Researcher: The target is threonine dehydratase from Bacillaceae, possibly just one domain of it.

Target sequence: MEFELKNKNGAIPCLVVADYDNGRFMIREEDTSGEIFNDPTTMLSWIEKNWNSKDFEDEMLYSKMVASLEQIAHEEST

Starting antibody Fv: VH: QVQLQESGPGLVAPSQSLSITCTVSGFSLTNNFVNWVRQPPGKGLEWLGMILISGTAKYNSALKSRLSISKDNSKSQVFLKMNSLHTDDTARYYCARERLLYLDYWGQGTTVTVSS VL: DIVLTQSPASLSASVGETVTITCRASGNLNDVLAWYQQKQGKSPQLLVYYASTLADGVPSRFSGSGSGTQYSLKINSLQPDDFGSYYCQHIAKGTLTFGGGTKLEIK

Modeller: All structures and binding effects here are computed rather than measured, so they may be mistaken.

Researcher: Numbering each chain sequentially, take VH Glu98 to Met, in CDR-H3. The glutamate lies against target His74 and hydrogen-bonds to it, but sits near the like-charged target Glu70.

Modeller: Predicted binding is sharply reduced, and the mutant has no reliable placement on the target. Methionine removes the charge repulsion but cannot make the same hydrogen bond, which probably matters more. The starting design remains the incumbent.

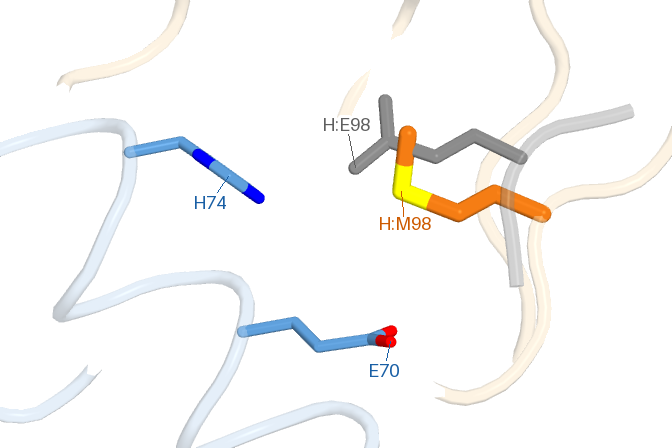
VH Glu98 to Met beside target Glu70 and His74, with the old side chain gray, the new one orange and target residues blue. The close-ups each come from a single predicted structure, whose polar contacts are dashed; the text follows the consensus of the predictions, so the two can differ.

Researcher: What about VH Phe33 to Tyr, Ile53 to Gln, Lys58 to Ile and Arg99 to His together? Phe33 contacts target Glu70, Gln71 and His74. Ile53 contacts target Ala67 and Gln71, hydrogen-bonding to the latter through its backbone. Lys58 hydrogen-bonds to the target's His74 backbone, and Arg99 grazes target Glu70.

Modeller: This set is predicted to destabilize the complex severely, leaving the binding arrangement uncertain. Disturbing several neighbours of one target helix may be too much, but no single replacement can be blamed.

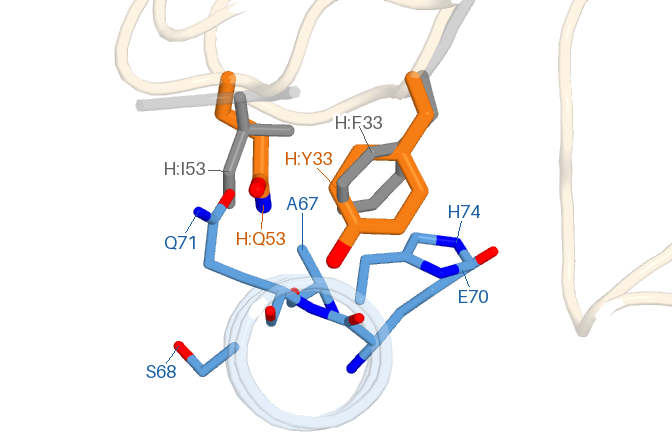
VH Phe33 to Tyr and Ile53 to Gln, laid onto the earlier pose near target Ala67, Glu70, Gln71 and His74.

Researcher: Suppose only VH Lys58 to Arg, changing the CDR-H2 residue that bonds to the target's His74 backbone.

Modeller: Predicted binding is reduced. Arginine only brushes target His74, Glu75 and Ser77 and loses the hydrogen bond, while VL Tyr50 and Lys93 lose contact with target Glu48 and Thr78, respectively. The broader guanidinium group may fit that backbone less neatly, though the cost could lie in the other losses.

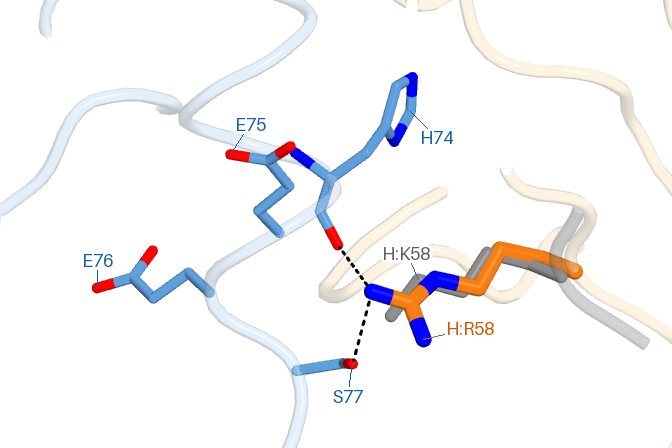
VH Lys58 to Arg near target His74, Glu75, Glu76 and Ser77.

Researcher: VH Tyr102, in CDR-H3, has no consistent contact with the target. What does Tyr102 to Lys do?

Modeller: It is predicted to stabilize the complex, and this mutant becomes the incumbent. The lysine has no consistent contact either, so contacts don't explain the gain. Added positive charge may suit this acidic target.

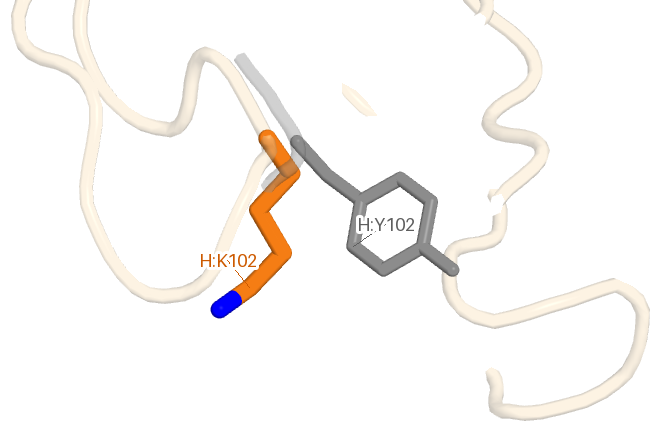
VH Tyr102 to Lys, with no target residue close enough to draw.

Researcher: Consider VH Arg99 to Thr with VL Tyr49 to Arg, Tyr50 to Arg and Lys93 to His. Arg99 grazes target Ser63 and Glu70. Tyr49 contacts and hydrogen-bonds to target Glu48, Tyr50 rests against target Ser45 and Glu48, and Lys93 touches target Ser77.

Modeller: Predicted binding is essentially unchanged, so the incumbent stays. Both new arginines and VH Lys102 form salt bridges with target Glu48. VH Thr99 and VL His93 make only glancing contacts, and VL Gly94 loses its backbone hydrogen bond to target His74. Gains and losses may cancel.

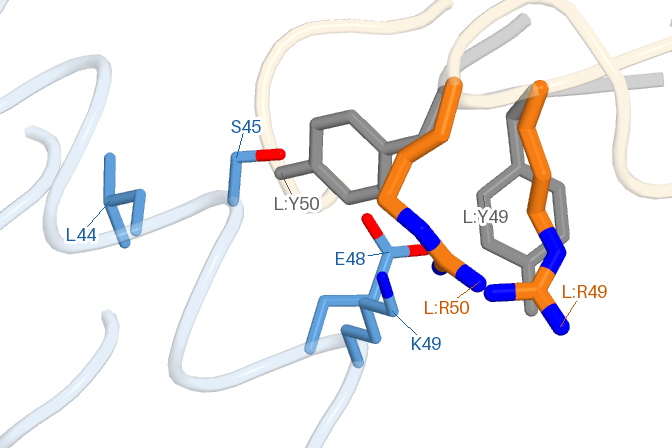
VL Tyr49 to Arg and Tyr50 to Arg near target Leu44, Ser45, Glu48 and Lys49.

Researcher: In CDR-H2, VH Ser54 hydrogen-bonds to target Gln71 through both backbone and side chain. How does Ser54 to Thr fare?

Modeller: It makes no real difference to predicted binding and is not kept. Threonine retains those bonds and adds contact with Gln71, while VH Asn31 loses a hydrogen bond to target Ser63. The shared hydroxyl probably makes the two interchangeable.

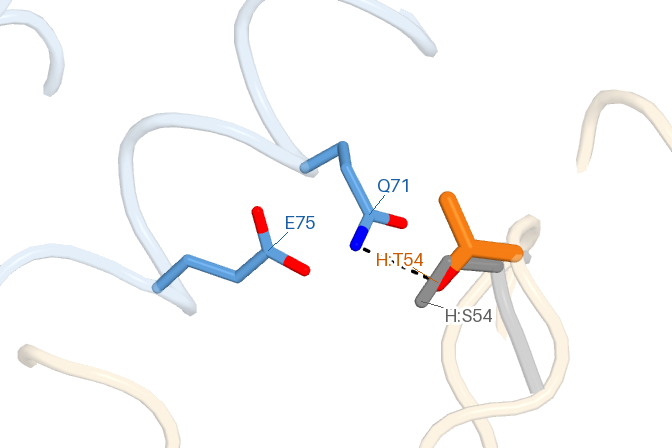
VH Ser54 to Thr beside target Gln71 and Glu75.

Researcher: And VL Gly94 to Leu, in CDR-L3? The glycine's backbone hydrogen-bonds to target His74.

Modeller: That replacement is predicted to destabilize the complex. The bond disappears, and leucine only skims target Ser77. A bulky side chain may hinder the close approach or loop shape that glycine allows.

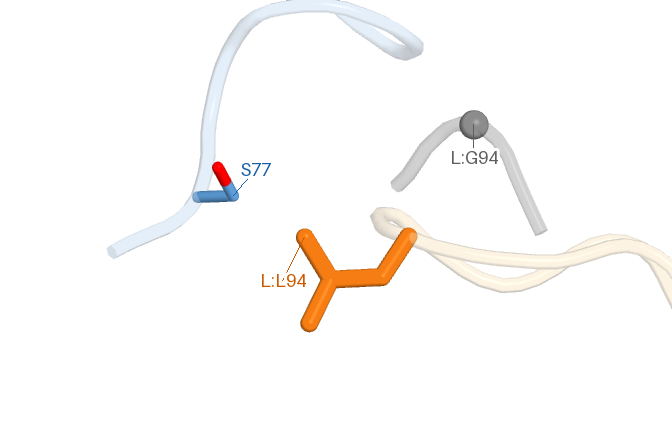
VL Gly94 to Leu near target Ser77, with the old binder laid onto the new pose.

Researcher: What of VL Tyr49 to Phe? This framework tyrosine leans on target Glu48 and hydrogen-bonds to it.

Modeller: Predicted binding holds about level, and the incumbent stands. Phenylalanine keeps the contact without the hydrogen bond, suggesting that the hydroxyl contributes little.

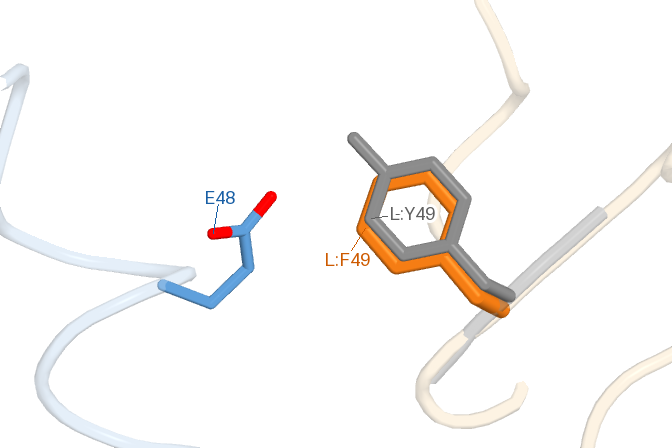
VL Tyr49 to Phe beside target Glu48.

Researcher: Take VL Val32 to Thr, in CDR-L1, where valine lightly touches target Thr41.

Modeller: Again predicted binding is about unchanged, so valine stays. The similarly sized threonine grazes target Thr41 and Ser45, and this peripheral position seems to accept either. VH Lys102 gains a salt bridge to target Glu48, without evident net benefit.

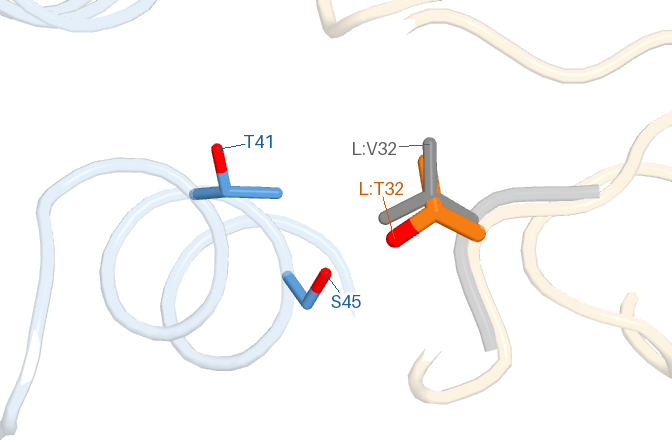
VL Val32 to Thr near target Thr41 and Ser45.

Researcher: What happens with VH Glu98 to Arg? The glutamate still hydrogen-bonds to target His74, close to target Glu70.

Modeller: The predicted destabilization is large, and no dependable bound structure emerges. Arginine might in principle pair with Glu70, yet it fares badly, as methionine does. Glutamate's size and its bond to the histidine seem more valuable than relief from repulsion.

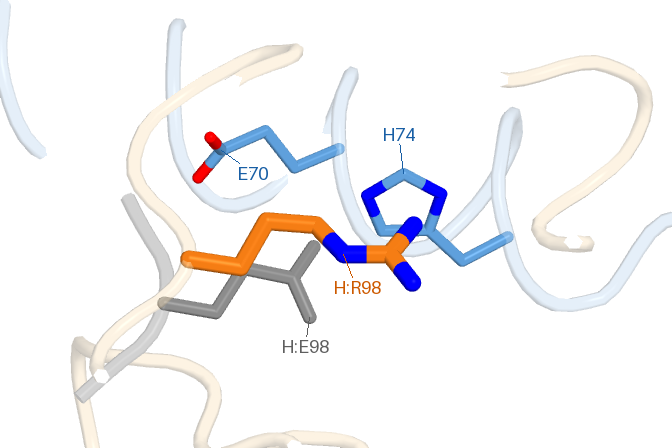
VH Glu98 to Arg near target Glu70 and His74.

Researcher: How about VL Lys93 to Glu, in CDR-L3? The lysine lies against target Ser77.

Modeller: Predicted binding is reduced here. The glutamate makes only faint contact with target His74, Glu76 and Thr78, and VH Glu98 no longer sits snugly against His74. Negative charge probably suits the target's acidic tail poorly.

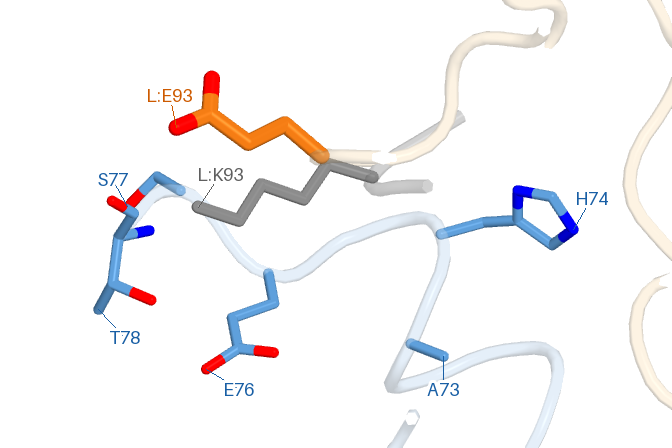
VL Lys93 to Glu near target His74, Glu76, Ser77 and Thr78.

Researcher: In CDR-H3, VH Leu100 contacts target Glu48 and Val66, and its backbone hydrogen-bonds to target Glu70. What does Leu100 to Phe give?

Modeller: Improved predicted binding, and a new incumbent. Phenylalanine keeps those interactions and also reaches target Leu44 and Ile47. The larger ring probably fills the hydrophobic patch between the helices better, outweighing some lost contact with target His74, including the VL Gly94 hydrogen bond.

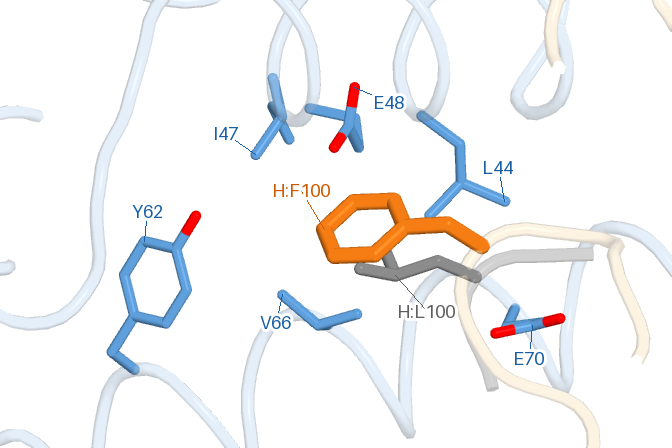
VH Leu100 to Phe among target Leu44, Ile47, Glu48, Tyr62, Val66 and Glu70.

Researcher: Now VL Tyr50 to Arg by itself, in CDR-L2. The tyrosine rests against target Ser45 and Glu48.

Modeller: This is predicted to stabilize the complex, so the mutant takes over as incumbent. Arginine preserves both contacts, adds target Lys49 and forms a salt bridge with Glu48, although VL Tyr49 loses its hydrogen bond there. Charge pairing likely explains the gain, which companion replacements may mask in the earlier combination.

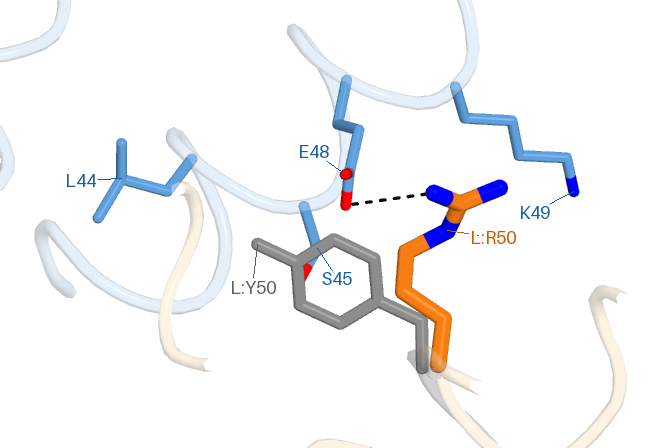
VL Tyr50 to Arg beside target Leu44, Ser45, Glu48 and Lys49.

Researcher: Consider VH Phe33 to Ile and Arg99 to Trp, with VL Asn30 to Ala and Asp31 to Asn. Phe33 touches target Ala67, Glu70, Gln71 and His74, while Arg99 just brushes Glu70. Neither VL residue has a lasting target contact.

Modeller: Together they improve predicted binding and are all carried forward. VH Trp99 lies against target Tyr62, Ser63 and Val66, VH Ile33 touches only target Glu70, and the VL pair still makes no lasting contact. The tryptophan's broad ring is a plausible source of the gain, but no mutant isolates it.

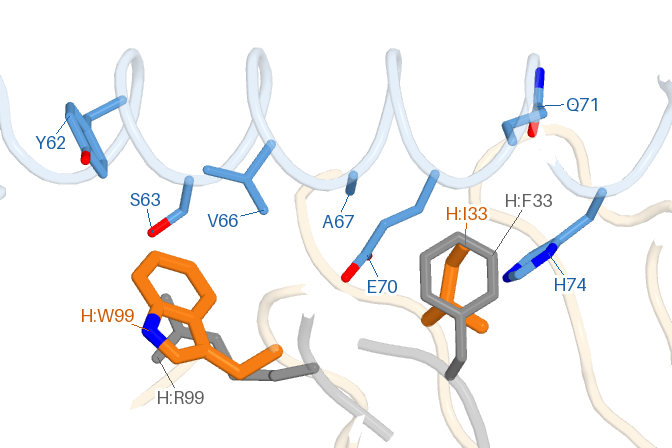
VH Phe33 to Ile and Arg99 to Trp near target Tyr62, Ser63, Val66, Glu70 and His74.

Researcher: On this incumbent, what does VH Lys58 to Arg do? The lysine still bonds to the target's His74 backbone.

Modeller: This time predicted binding is about the same, and lysine is retained. Arginine merely grazes target His74 and Thr78, and both VH 58 and VL Gly94 lose their hydrogen bonds to His74. The contacts don't show why the earlier penalty disappears, though a better anchored interface may be more forgiving.

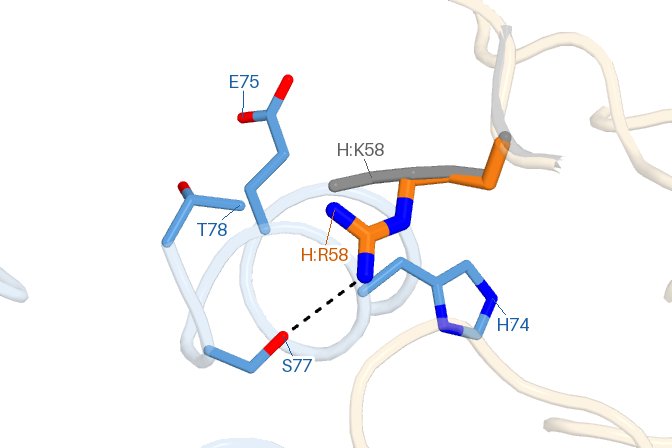
VH Lys58 to Arg near target His74, Glu75, Ser77 and Thr78.

Researcher: Which design comes out best overall?

Modeller: The incumbent, carrying VH Phe33 to Ile, Arg99 to Trp, Leu100 to Phe and Tyr102 to Lys, plus VL Asn30 to Ala, Asp31 to Asn and Tyr50 to Arg. Its predicted binding is greatly improved over the start, and its interface is modelled with confidence.

Final sequence: VH: QVQLQESGPGLVAPSQSLSITCTVSGFSLTNNIVNWVRQPPGKGLEWLGMILISGTAKYNSALKSRLSISKDNSKSQVFLKMNSLHTDDTARYYCAREWFLKLDYWGQGTTVTVSS VL: DIVLTQSPASLSASVGETVTITCRASGNLANVLAWYQQKQGKSPQLLVYRASTLADGVPSRFSGSGSGTQYSLKINSLQPDDFGSYYCQHIAKGTLTFGGGTKLEIK

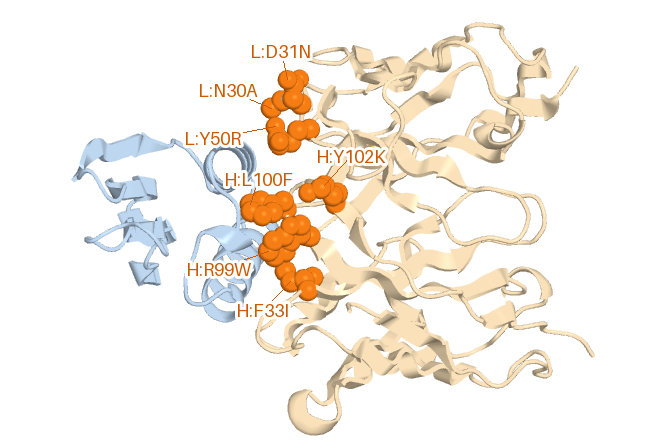
The whole final complex, with the target pale blue, the binder pale orange and side chains that differ from the start as orange spheres.

Researcher: So what does this target want from a binder?

Modeller: The predictions favor large hydrophobic side chains in CDR-H3. VH Phe100 covers target Leu44, Ile47, Tyr62 and Val66, flanked by VH Leu101 and Trp99, though the tryptophan's own contribution is unresolved. They also favor positive charge near target Glu48, which pairs with VL Arg50 and VH Lys102 in the final model.

Along the target's last helix, they favor preserving hydrogen bonds. Glu70 bonds to the backbone of VH 100 and 101, Gln71 to the VH 53 backbone and a small hydroxyl residue at VH 54, and His74 to VH Glu98, VH Lys58 and VL Gly94. VL 49 tolerates Tyr or Phe, and VL 32 Val or Thr.

The predictions argue against a bulky residue at VL 94, an acidic one at VL 93 and, most strongly, exchanging VH Glu98 for Met or Arg, despite its like-charged neighbour on the target.